# Fitting a minibinder to a Rieske domain

The surface covered by this binder was built mostly from loops. A tryptophan, a leucine and a histidine ran side by side across its middle, with acidic residues toward one edge and a phenylalanine–proline pair toward another. It belongs to a Rieske 2Fe-2S domain-containing protein from Actinomycetota.

Target sequence: MLELSFDSLVPGRPLKVNLDGNDVCVARVGDEVFAVGDLCSHADVSLSEGEVEDHFVECWLHGSKFDLRTGEPESFPATTAIPVYKTSRDGDTVTISLPENRK

Starting binder, 77 residues: RNLSPRRRRLIFRYFSERYGFKSEEAVMRFNDALYIAEILKAKGVKLTREDLRRIAEKYFGGEEAERIADALEDFLR

This is the structural model for those sequences.
């Protein structure tokens, strides 16, 4: 479990955090917070170094986009989903935790 | 081409560290060649070593084609 300040998150600017040894890309979209695996599924590239627009994060290498809500790739060359982490918010406190049924 | 300066630096660092390219032009050319191969692979095309050699030759010419094909094959492995 990891806690973050909601006000510290800049909309559209992803942040890399480490949760129990896993690199996680955290993105704020409006009043929502999303957390996905930080590695692009098609290459060893950090998604937090990429761009966020709407509910999508774009890998900087070849422009693969992933839906922040589901982890599903929207565009080639990525074809495999990335993990989605659990998020909750209580006031200014954002909590990020491992998915309940991890594989 | 008209990628942001930040993105260009990330791409350059990534491939220079892995494959030793010395110029941004070579890195971007390699990334273009790799993109084509990646798209074909994502669409289910089985790329042979000969296919990678042809792509490498298209982007770098015959003299460097084997070295570039080696790098493409390594990345796609």
């Amino acid at each position: 479990m990891l806690e973050l300040s909601f006000d510290s998150l800049v909309p559209g600017r992803p942040l890399k955090v480490n949760l129990d040894g896993n690199d996680v890309c955290v993105a704020r979209v409006g009043d929502e917070v999303f957390a996905v695996g930080d590695l692009c599924s098609h290459a060893d590239v950090s998604l937090s170094e990429g761009e966020v627009e709407d509910h999508f994060v774009e890998c900087w290498l070849h422009g693969s986009k992933f839906d922040l809500r589901t982890g599903e790739p929207e565009s080639f060359p990525a074809t495999t989903a990335i993990p989605v982490y659990k998020t909750s918010r209580d006031g200014d406190t954002v909590t990020i935790s491992l998915p309940e049924n991890r594989k | 081409r008209n990628l942001s300066p930040r993105r260009r630096r990330l791409i350059f660092r990534y491939f220079s560290e892995r494959y030793g390219f010395k110029s941004e032009e070579a890195v971007m050319r390699f990334n273009d060649a790799l993109y084509i191969a990646e798209i074909l692979k994502a669409k289910g095309v089985k790329l042979t070593r000969e296919d990678l050699r042809r792509i490498a030759e298209k982007y770098f010419g015959g003299e460097e084609a084997e070295r570039i094909a080696d790098a493409l094959e390594d990345f796609l492995r």

The binder's first helix lay against target Trp60, Leu61 and the nearby acids, its second against His62, Phe76 and Pro77, and its fourth touched Leu61. Every structure and outcome here is a model's prediction, untested in the lab. Each trial made substitutions in the baseline, the best binder up to that point.

## Trial 1: Phe15→Tyr

Phe15→Tyr was predicted to be harmless, with no clear benefit. The first-helix ring still rested on target Leu61, and the tyrosine added a hydrogen bond to target His62, as did the backbone of binder Asn31. The extra bonds brought no evident gain, and the baseline stayed.

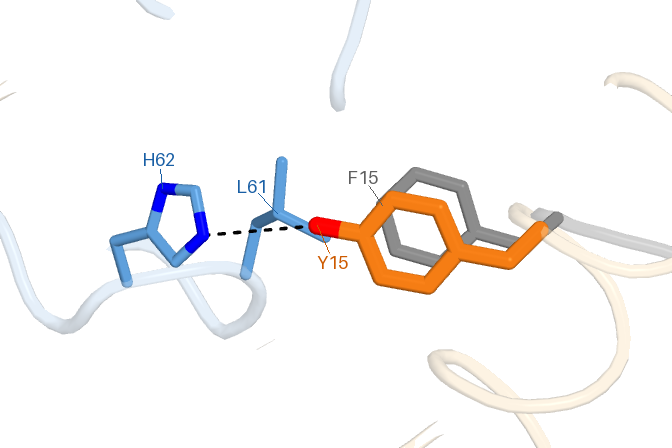
Phe15→Tyr beside target Leu61 and His62, with the old side chain gray, the new one orange and the target's residues blue. The close-ups each come from a single predicted structure, whose polar contacts are dashed; only those that persist from model to model count as bonds in the text.

## Trial 2: Tyr14→His + Ile39→Leu

Tyr14→His + Ile39→Leu was expected to give a weaker binder. Tyr14 had spanned target Val45, Trp60 and Leu61, while Ile39, on the second helix, met Phe76 and Pro77. The variant could not be placed reliably. Histidine's smaller, more polar ring may cover that greasy patch poorly, though either substitution could have been responsible.

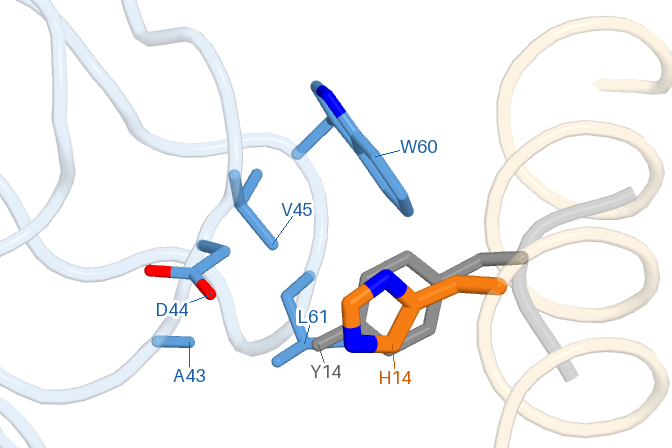
Tyr14→His near target Val45, Trp60 and Leu61.

## Trial 3: Ile11→Met + Ile39→Lys

With Ile11→Met + Ile39→Lys, the design was less likely to bind, by the model. Ile11 had leaned on target Trp60 from the first helix, and Ile39 on Phe76 and Pro77. No trustworthy complex emerged. Long, flexible side chains, one of them charged, plausibly made poor stand-ins for compact hydrophobic ones.

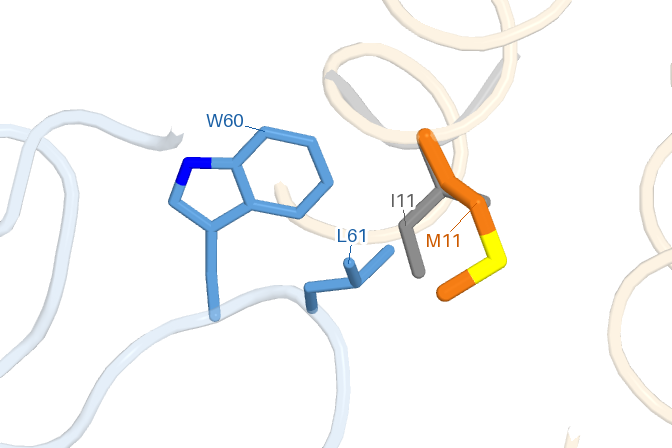
Ile11→Met next to target Trp60 and Leu61.

## Trial 4: Glu38→Ser

Glu38→Ser was expected to make a much stronger binder, and it became the baseline. Like the glutamate, the serine sat on the second helix against target Pro77. The backbone of binder Asn31 gained a hydrogen bond to target His62, while binder Arg7 lost its salt bridge to target Glu58.

Proline offers a carboxylate no partner, so a small, neutral residue probably spared the cost of burying a charge and let the helix settle.

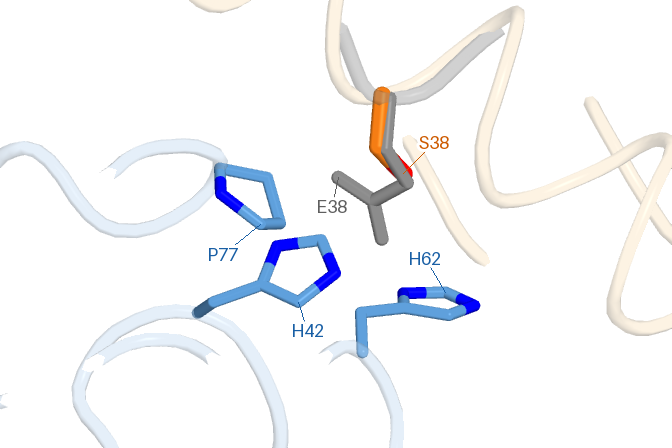
Glu38→Ser among target His42, His62 and Pro77.

## Trial 5: Phe21→Tyr + Thr48→Ser

Phe21→Tyr + Thr48→Ser was expected neither to help nor to hurt. Both were conservative swaps in binder loops, with no lasting hold on the target before or after. The baseline was unchanged.

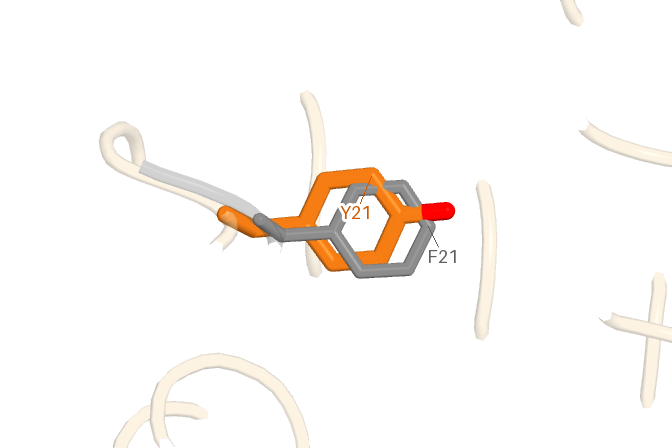
Phe21→Tyr, with no target residue close enough to draw.

## Trial 6: Tyr14→Pro + Tyr35→Met + Phe75→Tyr

The model judged Tyr14→Pro + Tyr35→Met + Phe75→Tyr very harmful. Besides Tyr14's broad contact, this disturbed Tyr35, lying against target His62, and fourth-helix Phe75, against target Ala43 and Leu61. The binding geometry became uncertain. Proline is a natural suspect, since it removes the aromatic ring and tends to break helices, but it was not tried alone.

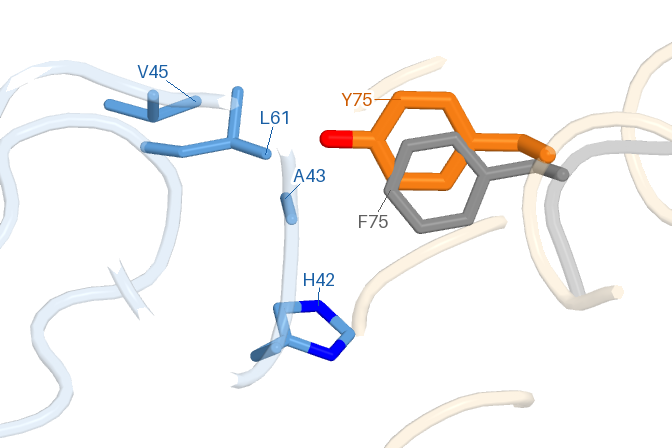
Phe75→Tyr overlaid on the baseline's pose, near target His42, Ala43, Val45 and Leu61.

## Trial 7: Leu34→Phe + Ser38→Leu + Ala42→Glu

Leu34→Phe + Ser38→Leu + Ala42→Glu was expected to hurt badly. These residues lined one face of the second helix, with Leu34 on target His62, Ser38 on Pro77, and Ala42 on Phe76 and Pro77. The model found no convincing arrangement for the variant. All three side chains grew and one gained a charge, which probably crowded a close-fitting surface.

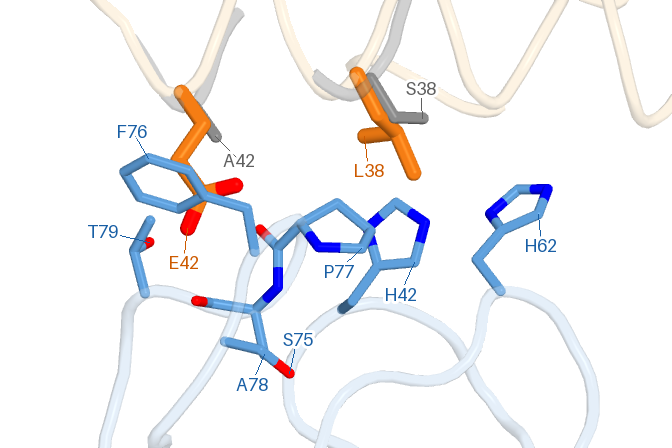
Ala42→Glu and Ser38→Leu overlaid on the baseline's pose, near target His62, Phe76 and Pro77.

## Trial 8: Phe15→Tyr + Val27→Ala

Phe15→Tyr + Val27→Ala was predicted to be helpful and was carried forward. Tyr15 kept the contact with target Leu61, while position 27, on the second helix, had no steady contact either way. Binder Arg7 regained its salt bridge to target Glu58, and the backbone of binder Tyr35 formed a hydrogen bond to target His62.

Tyr15 alone had made no difference in the starting design, so the gain could reflect Ala27, the pairing, or the presence of Ser38.

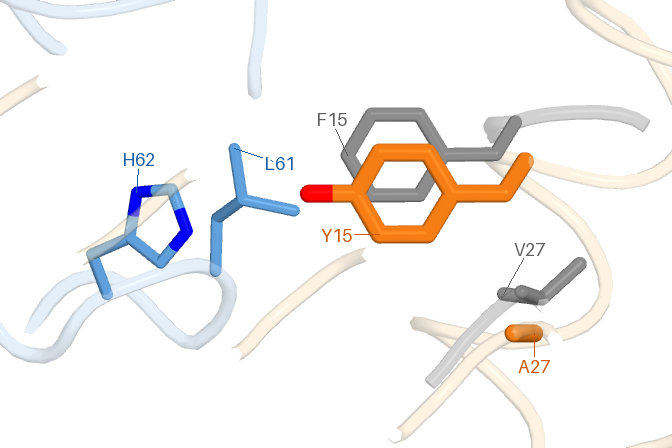
Phe15→Tyr and Val27→Ala, shown with target Leu61 and His62.

## Trial 9: Ala42→Phe + Phe75→Met

Ala42→Phe + Phe75→Met made binding far less likely, by the model, and left no dependable pose. Ala42 had fitted against target Phe76 and Pro77, and Phe75 now covered target His42, Ala43 and Leu61. A ring may have been too bulky at the first site, or a flexible methionine too poor a replacement for one at the second.

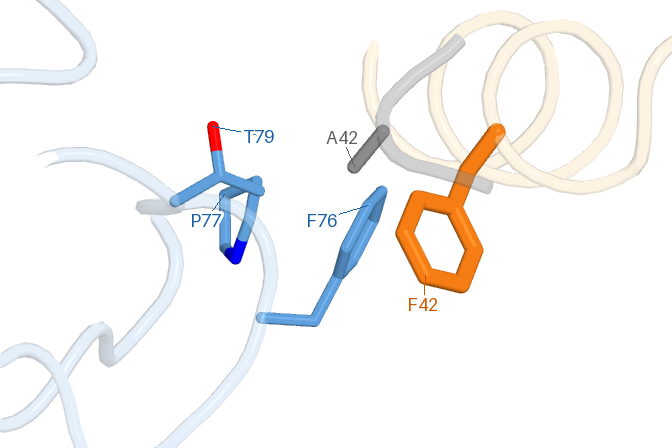
Ala42→Phe facing target Phe76, Pro77 and Thr79.

## Trial 10: Ile39→Val + Thr48→Ser + Leu72→Met

Ile39→Val + Thr48→Ser + Leu72→Met was expected to be a stronger binder and took over as the baseline. The shorter valine kept target Phe76 but let go of Pro77. Loop position 48 and fourth-helix position 72 still made no regular contact. Binder Phe75 now reached target His62, while Tyr35's backbone bond to it disappeared.

A subtle repacking may have helped, but no single substitution can take the credit.

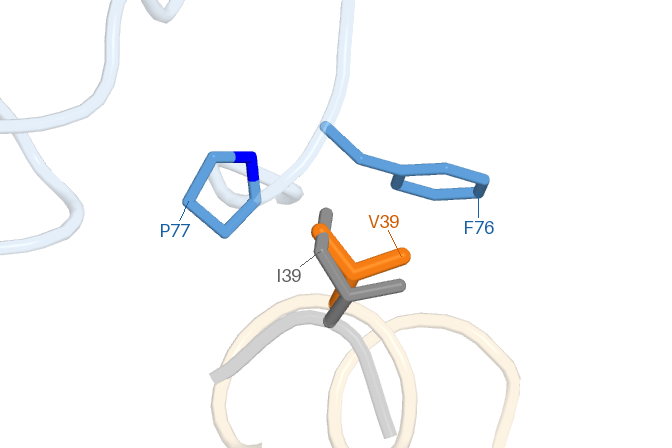
Ile39→Val alongside target Phe76 and Pro77.

## Trial 11: Lys58→Arg

Lys58→Arg left predicted binding about the same, and was not kept. It preserved the charge at a third-helix position that did not engage the target. Binder Leu10 lost touch with target Glu49, at no apparent cost.

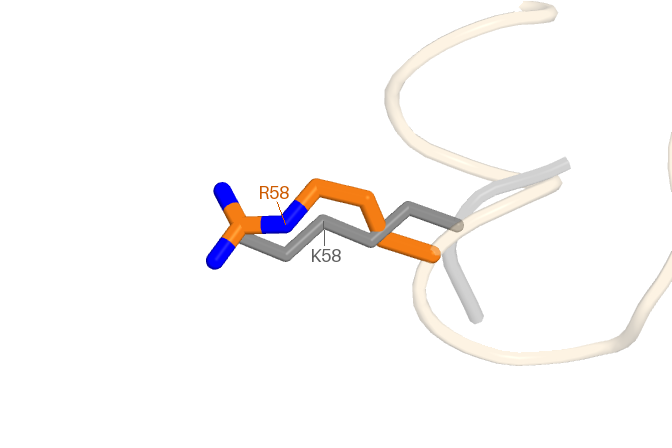
Lys58→Arg, with no target residue in drawing range.

## Trial 12: Glu63→Arg + Glu66→Asp + Arg77→Gln

Glu63→Arg + Glu66→Asp + Arg77→Gln was predicted to be neutral, so the baseline stood. Neither the two fourth-helix positions nor the binder's last residue held the target, before or after, which probably explains why even a charge reversal mattered little.

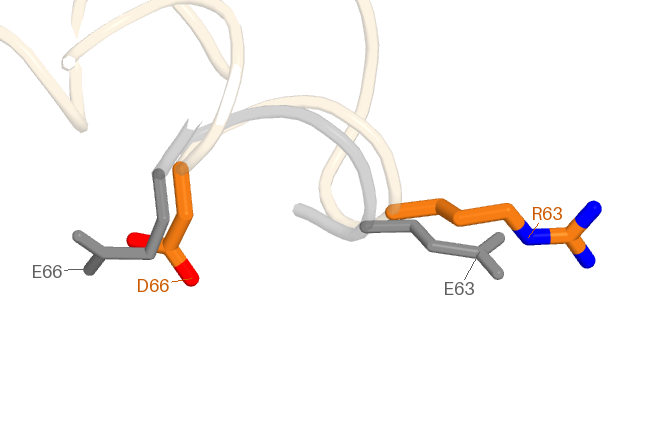
Glu63→Arg and Glu66→Asp, with no target residue near enough to show.

## Trial 13: Arg7→Leu

Arg7→Leu was expected to hurt. From the first helix, the arginine had paired with target Glu58, lain against Trp60 and hydrogen-bonded to that tryptophan's backbone. Leucine, shorter and nonpolar, only grazed target Glu49, Glu51 and Trp60. Binder Arg1 stepped in, bonding to Glu58 and the backbones of Trp60 and Leu61, but apparently could not make up the loss.

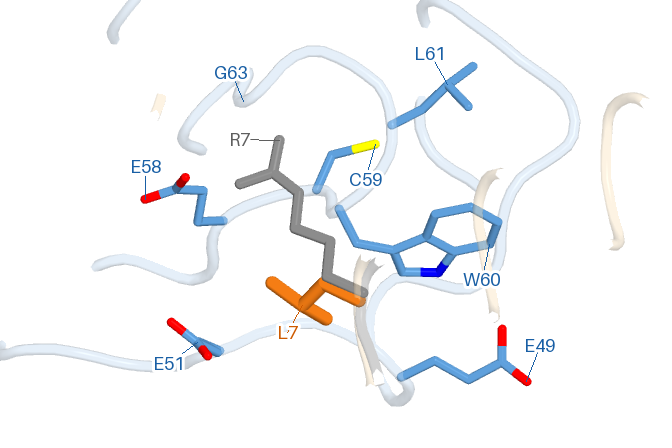
Arg7→Leu near target Glu49, Glu51, Glu58 and Trp60.

## Trial 14: Glu63→Arg + Ala71→Asn

The model saw no real change from Glu63→Arg + Ala71→Asn. Old and new side chains at these fourth-helix positions alike lacked a steady partner on the target, and the baseline remained.

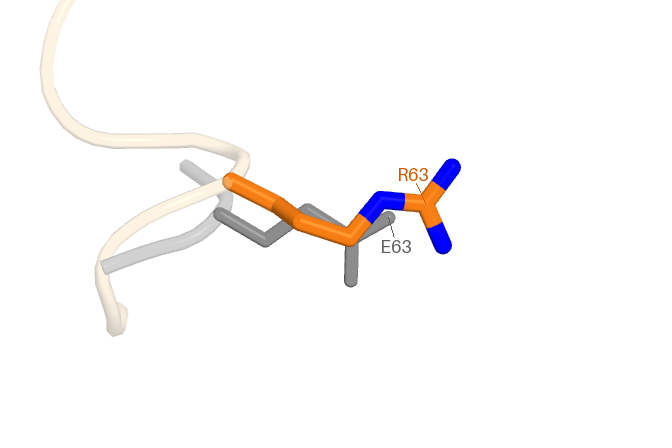
Glu63→Arg, with no target residue close enough to appear.

## Trial 15: Tyr14→Arg + Leu34→Ile + Val39→Phe

Tyr14→Arg + Leu34→Ile + Val39→Phe was expected to be a much weaker binder, with no reliable placement. By now Tyr14 hydrogen-bonded to target Asp44 as well as covering Val45, Trp60 and Leu61. Leu34 had met target His62, and Val39 Phe76. Arginine could in principle pair with Asp44 but would hardly reproduce the ring's packing, and the reshaped second-helix side chains may also have fitted poorly.

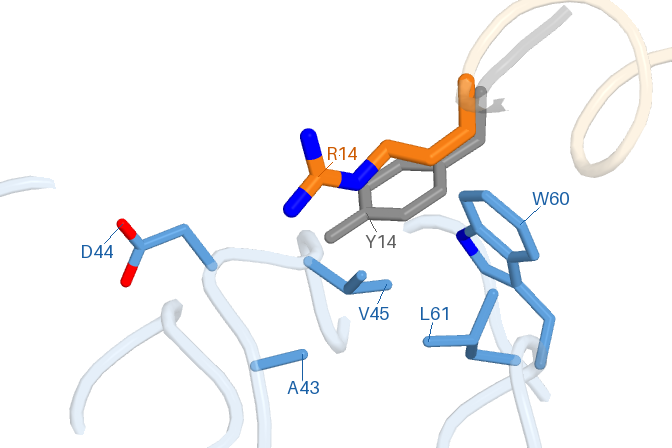
Tyr14→Arg beside target Asp44, Val45, Trp60 and Leu61.

## Trial 16: Tyr15→Asp

Tyr15→Asp was predicted to be harmful. The short, charged aspartate lost the ring's contact with target Leu61, and a new contact between binder Tyr35 and target Pro77 did not compensate. Since phenylalanine and tyrosine both served here, covering the leucine was probably what mattered.

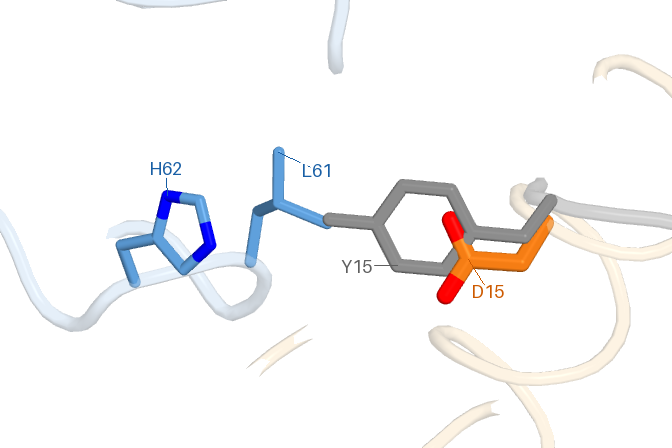
Tyr15→Asp, shown with target Leu61 and His62.

## What the predictions favor

The best design came from trial 10 and carried Phe15→Tyr + Val27→Ala + Glu38→Ser + Ile39→Val + Thr48→Ser + Leu72→Met. It was expected to be a much stronger binder than the start, with a confidently modelled interface.

Final binder: RNLSPRRRRLIFRYYSERYGFKSEEAAMRFNDALYIASVLKAKGVKLSREDLRRIAEKYFGGEEAERIADAMEDFLR

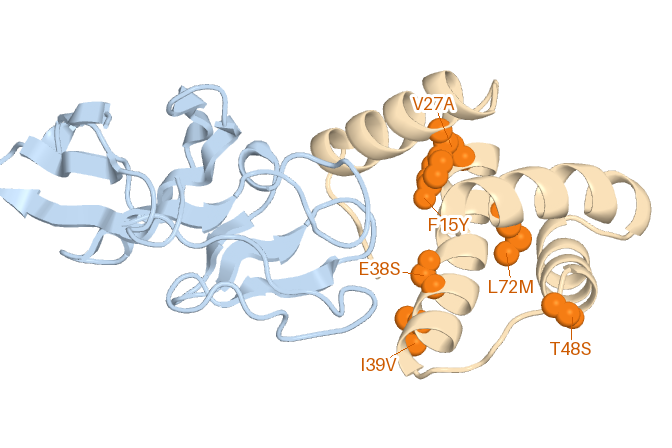
The final complex, with the target pale blue, the binder pale orange and side chains that differ from the start as orange spheres.

The predictions favor hydrophobic cover for target Trp60, Leu61 and His62. Binder Leu10, Ile11, Tyr14, Tyr15, Leu34, Tyr35 and Phe75 supplied it, with Asn31 adding hydrogen bonds. Single substitutions supported an aromatic ring at binder position 15 and arginine at 7, facing target Glu58. Binder Arg6 and Arg18, never varied, bonded to the backbone of target Glu49 and to Asp44, respectively.

Against target Phe76 and Pro77, the model preferred small, uncharged side chains: serine at binder position 38, valine at 39 and alanine at 42, with Lys43 alongside. Every variant that replaced binder Tyr14 or Phe75, or enlarged Ala42, fared worse, though always in combination with other substitutions. The predictions therefore argue for keeping those rings, and for avoiding added bulk or charge where the second helix meets Phe76 and Pro77.